# Shaping a minibinder against a Prochlorococcus JAB domain

A proline, its rigid ring perched just ahead of an arginine-rich helix, marks this site on the JAB domain-containing protein from Prochlorococcus. Facing it is an 85-residue minibinder. Every structure and outcome here comes from a predictive model, with no binding measured.

Target sequence: MPGLLEFDRNCLMVLRRSLLAVAPFEGCALLLGDQDDSNSDKGCSIWNVRLIWPCCNVWEPGMSSLPEGSLDPNLGAELLPSRKCRFALDPREQLQAQRFAREHNWQVLGSAHSHPGGEAVPSVMDHRWAILPSLLVIVAGSGNVRAWWMTGVQPGQQHEVAHLGQW

Starting binder: MFDKRKALKEAVEVLKNYENLTPDEAYDLYRDTMVKVLSEKSPKLAEEMEEEFEEFKESGKGLSAEEVAKEGIQFLENIPPYVLN

A model of the two together, with the target as the first chain:
């Protein structure tokens, strides 16, 4: 897990603009860059975001694993899921991002998405899909950006990661 | 209990021990894991991804098992949410 996440020049601006441009739908992206693990044993690793890889949100009704005609009771007040509160990355774009990272000696560091009508905090659904420890960056409709190391599928199983922007 | 979760975790652990793998074995492991995870809910997407993976693998000929394993771990860590439903 990174101790600090640093965004290269203009990456925060690109992240905000690309993810919020599709409001009220959730935007999504992959984060490409490199990892400075020289102090990782002491929790001082720095991950550098070099490029924002915007992805189409391809989520559609019927992608849920729930039985026909039922709602996930953990959705709370959300009676009909939509791209306003759900996102899905196209795994074909994910392969292309990996190929691009390979060509630049970069790595896919994690993912980002927007909460146009909410806070930059992991939702219940964000947690349900956090199967492996991973970096998740969330952009609120306000433009507020917060970074999270996801550690499990239950709400609260996350650690906020400090981040810095360079322009 | 979480068959997809267990499969993902096991694949990542094997990839972390890339010294025990050839590059082809590393590619095959994360391709097969990806296809297995996708096939339950999205069998057509799994087939398309397998085809695209062959081109991806070909473009990466000459990579070490370590390099392939790093790519595979990164892919599995960021697998799309809808494929886990």
């Amino acid at each position: 897990m990174p101790g600090l996440l640093e965004f290269d020049r203009n990456c925060l601006m690109v992240l905000r603009r690309s993810l919020l441009a599709v409001a009220p739908f959730e935007g999504c992206a992959l984060l490409l860059g490199d990892q400075d693990d020289s102090n990782s044993d002491k929790g001082c690793s720095i991950w550098n975001v070099r490029l924002i890889w915007p992805c189409c949100n391809v989520w559609e009704p019927g992608m849920s694993s729930l039985p026909e005609g039922s709602l996930d009771p953990n959705l709370g007040a959300e009676l009909l899921p939509s791209r306003k509160c759900r996102f899905a990355l196209d795994p074909r774009e994910q392969l292309q991002a990996q190929r691009f990272a390979r060509e630049h000696n970069w790595q896919v560091l994690g993912s980002a998405h927007s909460h146009p009508g909410g806070e930059a905090v992991p939702s219940v659904m964000d947690h349900r899909w956090a199967i492996l420890p991973s970096l998740l960056v969330i952009v609120a409709g306000s433009g507020n950006v917060r970074a999270w190391w996801m550690t499990g599928v239950q709400p609260g199983q996350q650690h906020e990661v400090a981040h810095l922007g360079q322009w | 209990m979480f068959d997809k979760r267990k499969a993902l975790k096991e694949a990542v652990e094997v990839l972390k021990n890339y010294e025990n793998l050839t590059p082809d074995e590393a590619y095959d492991l994360y391709r097969d894991t990806m296809v297995k995870v996708l096939s339950e809910k999205s069998p057509k997407l799994a087939e398309e991804m397998e085809e695209e993976f062959e081109e991806f693998k070909e473009s990466g000929k000459g990579l070490s098992a370590e390099e392939v394993a790093k790519e595979g771990i990164q892919f599995l860590e960021n697998i799309p949410p809808y494929v886990l439903n």

Each trial alters the parent sequence, meaning the best binder so far, and is compared with it.

## Helix 3 and the binder's loops

What follows from M49->D/L63->Q, when M49 in helix 3 rests on target P91, R92 and L95, and loop residue L63 on target R102?

Prediction: The pair scores far below the parent sequence. D49 keeps only P91, Q63 scarcely reaches R102, and the binder shifts. Placing a charge against a largely nonpolar patch is probably costly, though either substitution could be responsible.

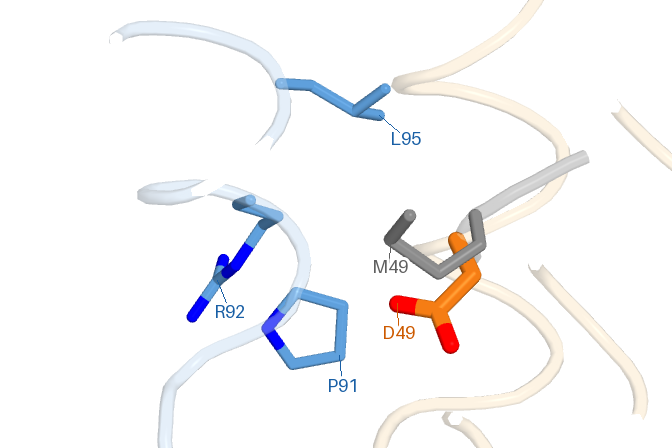
M49->D beside target P91, R92 and L95, with the old side chain gray, the new one orange and target residues blue. Dashes in these pictures mark polar contacts in a single prediction; the text counts only contacts that most of the models share.

How does E48->Y/G60->Y fare in helix 3, where E48 forms a salt bridge with target R92 and G60 grazes target R102?

Prediction: It is computed to be strongly unfavorable. Y48 lies against R92 without the charge pairing, Y60 gains no real contact, and binder F56 loses target Q98 and R102. Both arginines appear less well held.

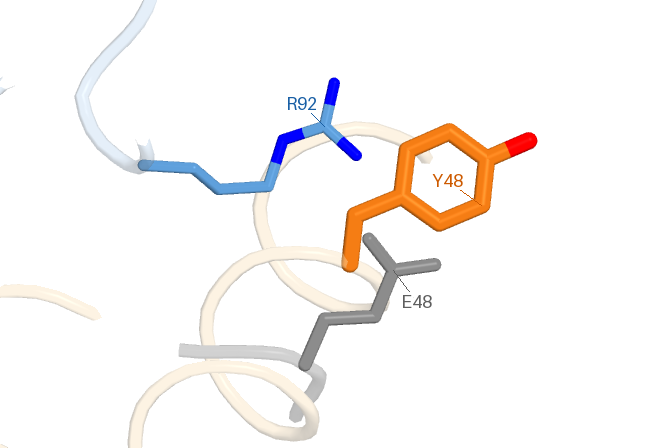
E48->Y beside target R92.

What does P80->A do in the C-terminal loop, where the proline touches target L89 and P91?

Prediction: The result is essentially unchanged, so P80 stays. Alanine only brushes target W129 and I131, while new hydrogen bonds from binder Y27 and Y30 to the target helix may compensate.

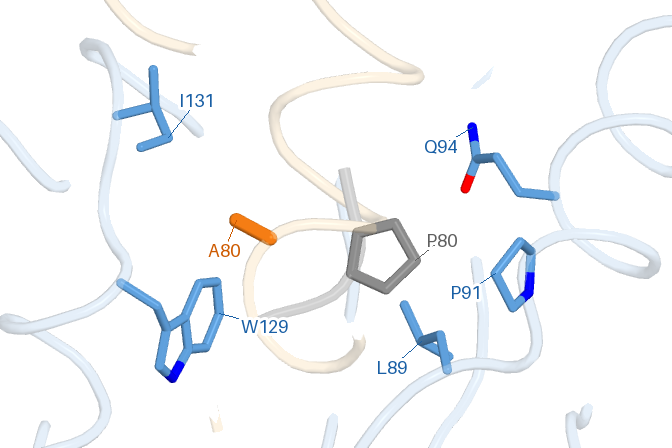
P80->A among target L89, P91, W129 and I131.

What if M49->Y puts an aromatic ring where methionine meets target P91, R92 and L95?

Prediction: It scores level with the parent sequence and is not kept. Tyrosine reaches the same residues, suggesting room for a ring. Elsewhere, binder E52 gains a hydrogen bond and binder Q74 loses one.

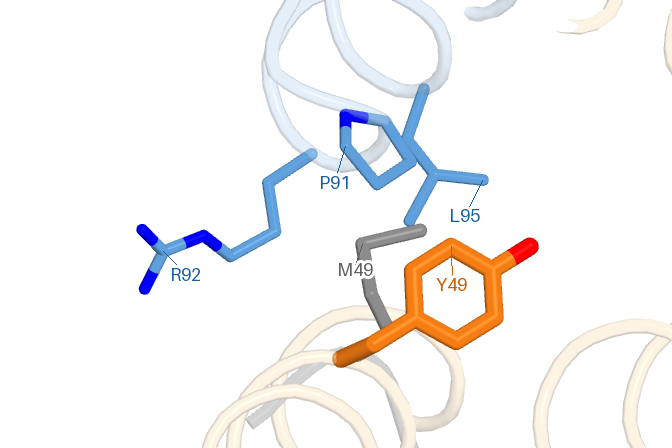
M49->Y against target P91, R92 and L95.

What comes of F56->A/N85->E, when F56 in helix 3 spans target L95, Q98, R99 and R102, and terminal N85 touches target W129?

Prediction: This pair is computed to be unfavorable. A56 reaches only R99, while E85 keeps W129 and adds target S64. Losing the broad phenyl surface is the likelier cause, although it is not tested alone.

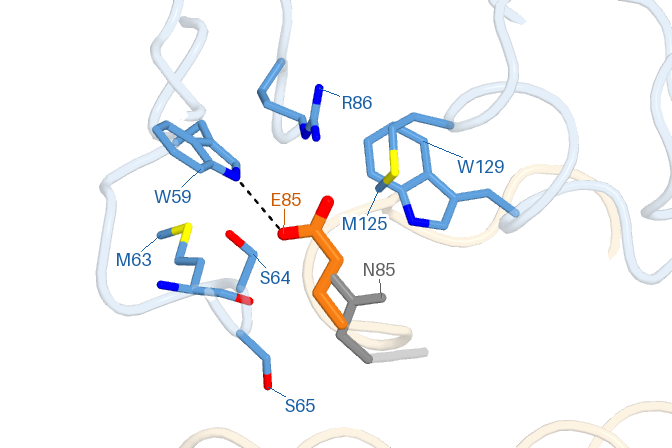
N85->E near target M63, S64 and W129.

How does M49->F compare with methionine on target P91, R92 and L95?

Prediction: It scores above the parent sequence and is carried forward. F49 touches P91 and L95, so added contacts do not explain the gain. A rigid nonpolar ring may fit the patch well, without tyrosine's hydroxyl to accommodate.

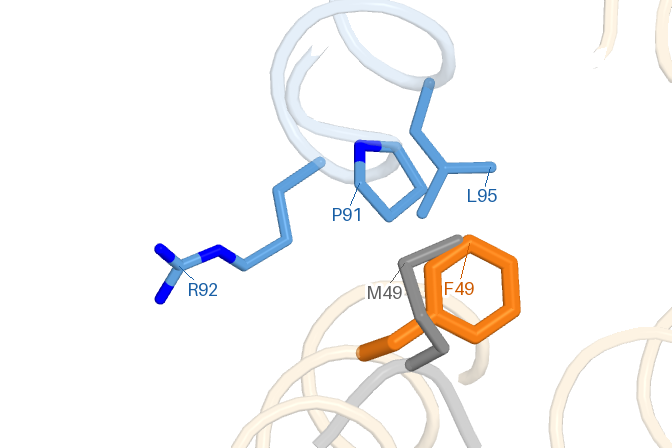
M49->F against target P91, R92 and L95.

## The target helix and its neighboring loops

What happens with F75->V in helix 4, where the ring covers target Q94, L95 and Q98 and the backbone hydrogen-bonds to Q94?

Prediction: The substitution is computed to be neutral, and F75 stays. Valine retains only Q98. Binder E52 now touches L95, perhaps covering some of the vacated surface.

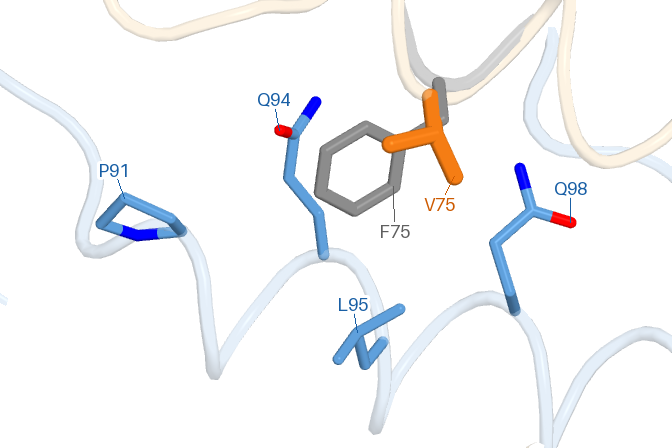
F75->V near target Q94, L95 and Q98.

What about F49->V/E52->W in helix 3, with F49 sitting on target P91 and L95, and E52 on target R92?

Prediction: The variant scores below the parent sequence. V49 loses L95, while W52 keeps R92 and adds target Q96. Valine seems too short to span the patch, though the bulky tryptophan may also contribute.

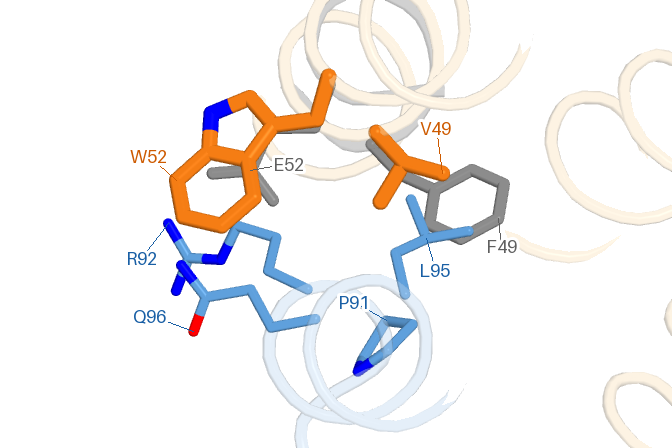
F49->V/E52->W beside target P91, R92, L95 and Q96.

How does the C-terminal loop take I79->Q/P81->I, given that I79 skims target Q94 and P81 leans on target F87 and W129?

Prediction: There is no appreciable change, and neither is kept. Q79 touches target P91 and hydrogen-bonds to Q94, while I81 holds W129 but loses F87. Gain and loss may cancel.

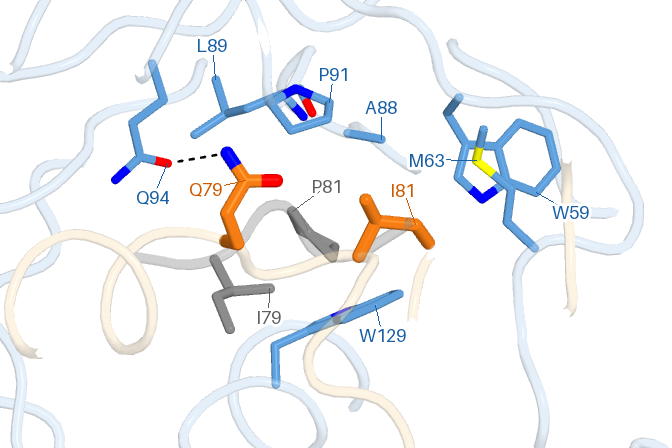
I79->Q/P81->I near target P91, Q94 and W129.

What is the effect of L8->Y in helix 1, where leucine contacts target I131?

Prediction: It scores about even, leaving L8 in place. Tyrosine extends across target I131 and L132, but extra coverage of this nonpolar loop apparently adds little.

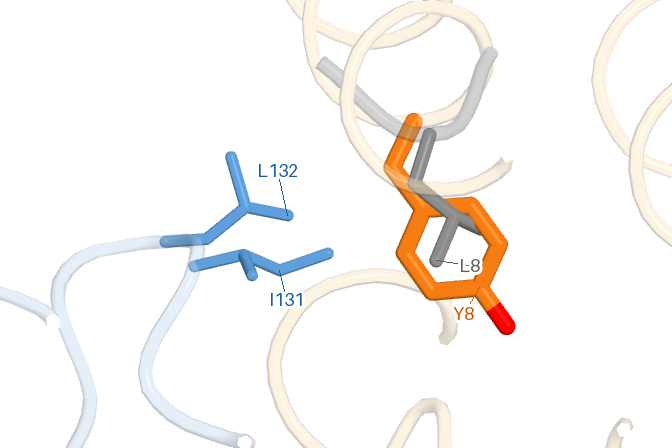
L8->Y beside target I131 and L132.

## Helix 4 and the target strands

What does N78->G do, when N78 nestles against target G110, hydrogen-bonds to the backbone of target S111, and bonds through its own backbone to target Q94?

Prediction: Glycine is computed to be unfavorable. Only a glancing contact with Q94 survives. The asparagine probably ties helix 4 to the target strand, and glycine's flexibility may also loosen the helix end.

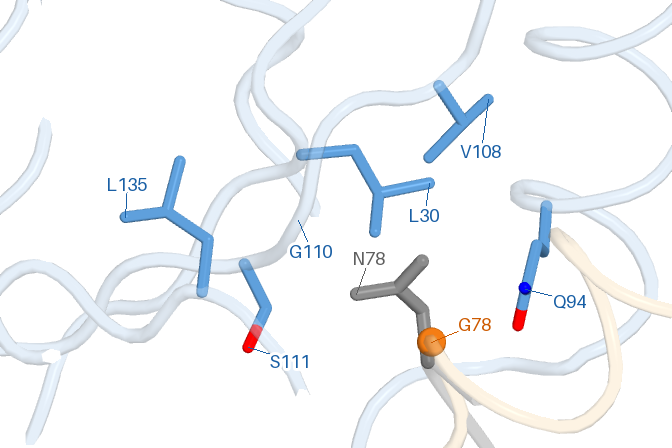
N78->G near target Q94, G110 and S111.

Where does F75->Y/E77->K lead, with F75 lying across target Q94, L95 and Q98, and E77 against target L132?

Prediction: The pair is computed to be favorable and joins the parent sequence. Both keep their packing and add hydrogen bonds to the target backbone, Y75 at P91 and K77 at P133. Hydroxyl and amino groups suit backbone carbonyls, which may explain the gain, but their shares cannot be separated.

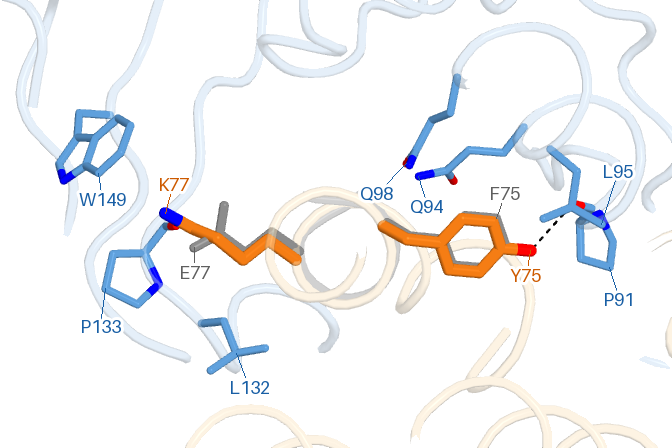
F75->Y/E77->K among target P91, Q94, L95, L132 and P133.

What results from Q74->F/Y75->I, when Q74 hydrogen-bonds to the target backbone at V108, and Y75 does so at P91 while covering target Q94, L95 and Q98?

Prediction: This variant scores far below the parent sequence. F74 touches target Q107, I75 keeps Q94 and Q98, and both bonds to the target backbone vanish. Nonpolar side chains cannot supply them, a plausible reason for the drop.

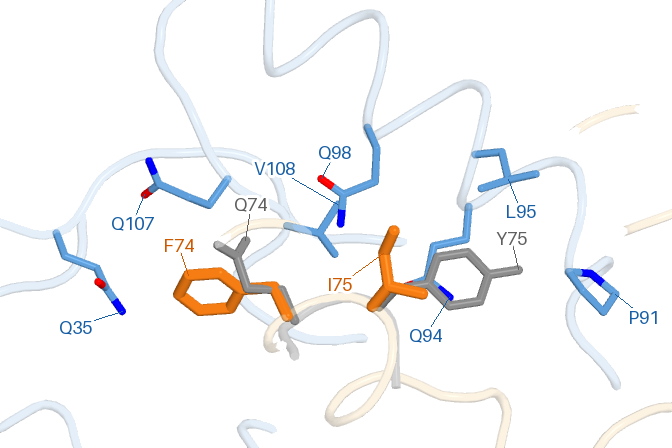
Q74->F/Y75->I near target P91, Q94, Q98, Q107 and V108.

## Around target P91 and V108

What does Y82->F change in the C-terminal loop, where tyrosine meets target L89 and P91?

Prediction: It is computed to be neutral and is not adopted. F82 contacts target M63, A88 and P91, and the hydroxyl appears dispensable.

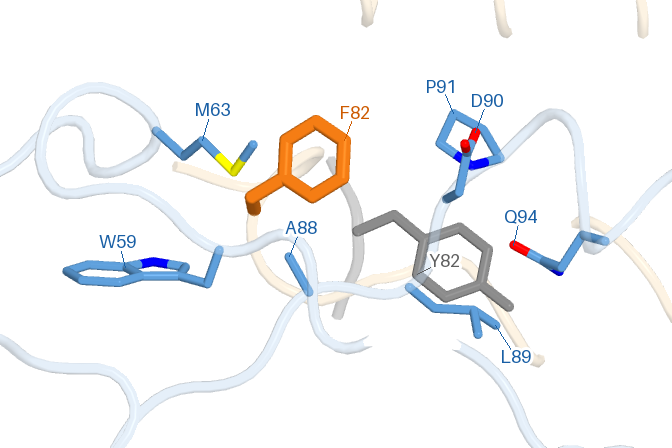
Y82->F near target M63, A88, L89 and P91.

And G72->F/Y82->F, where G72 in helix 4 has no lasting target contact and Y82 again starts on target L89 and P91?

Prediction: Together they score above the parent sequence, and both are kept. F72 makes no stable target contact either, and F82 touches only P91. The binder repositions, bringing its Y30 onto target L95 and into a hydrogen bond with target Q98. Since Y82->F alone is neutral, F72 seems to matter, alone or with F82, perhaps by changing how the binder's helices pack.

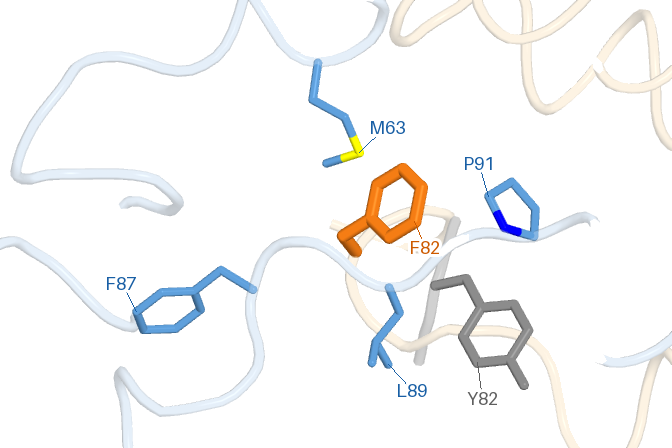
Y82->F near target M63, F87, L89 and P91, with the old binder laid onto the new pose.

How does L45->I behave in helix 3, where leucine touches target P91?

Prediction: The two score alike, so L45 remains. Isoleucine contacts target M63 instead, apparently an even exchange of nonpolar partners.

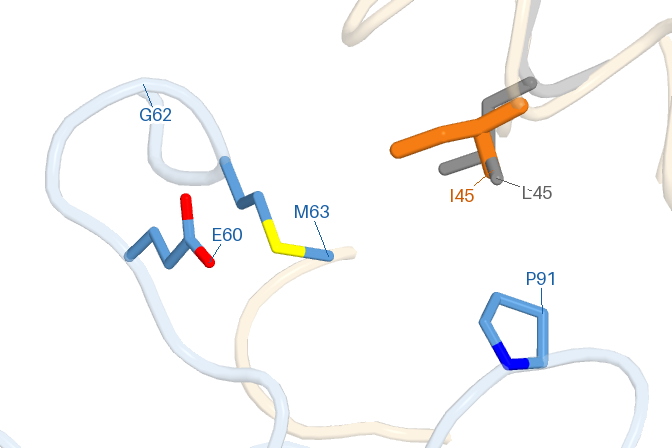
L45->I near target M63 and P91.

What of Q74->T, when the glutamine lies against target V108 and hydrogen-bonds to its backbone?

Prediction: No clear difference emerges, and Q74 stays. Threonine keeps the packing without the bond, and binder K77 also loses its bond to target P133. Neither bond therefore seems essential in this setting.

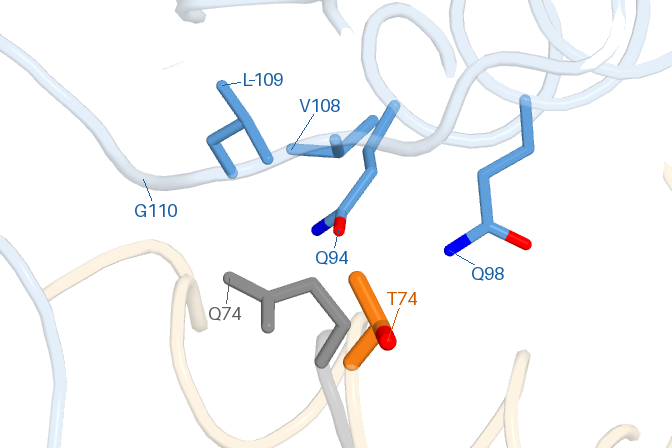
Q74->T near target Q94, Q98 and V108.

## The whole interface

The best design carries M49->F/G72->F/F75->Y/E77->K/Y82->F. It scores far above the starting binder, and its interface is predicted with confidence.

Final binder: MFDKRKALKEAVEVLKNYENLTPDEAYDLYRDTMVKVLSEKSPKLAEEFEEEFEEFKESGKGLSAEEVAKEFIQYLKNIPPFVLN

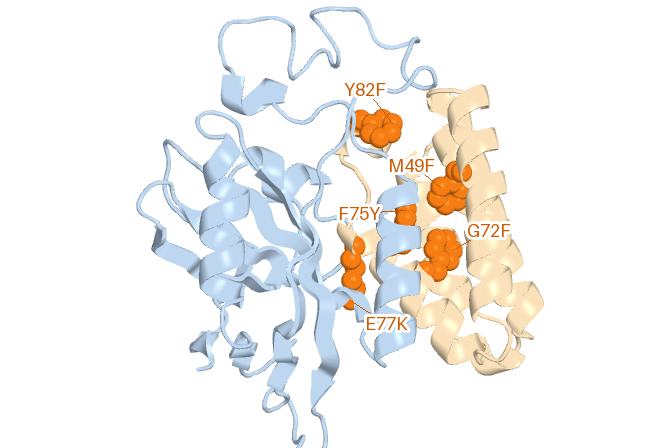
The final complex, with the target pale blue, the binder pale orange and side chains that differ from the start as orange spheres.

The predictions favor aromatic coverage of target P91 and the adjoining helix, with phenylalanine at binder position 49 and probably at 56. Around that patch, they favor acidic partners for the target's arginines: in the final model, binder E52 and E55 pair with R99, and E71 with R102.

On helix 4, they favor side chains that hydrogen-bond to the target backbone. The evidence is clearest for N78, while Y75 and K77 are supported as a pair. Phenylalanine at 72, alongside F82, is also favored despite lying outside the contact surface. Binder positions 8, 45 and 79 to 82 tolerate the substitutions tried.

The models argue against glycine at binder position 78. With less certainty, because these substitutions come in pairs, they also disfavor a charged or small residue at 49, a small one at 56, tyrosines at 48 and 60, and nonpolar residues at both 74 and 75.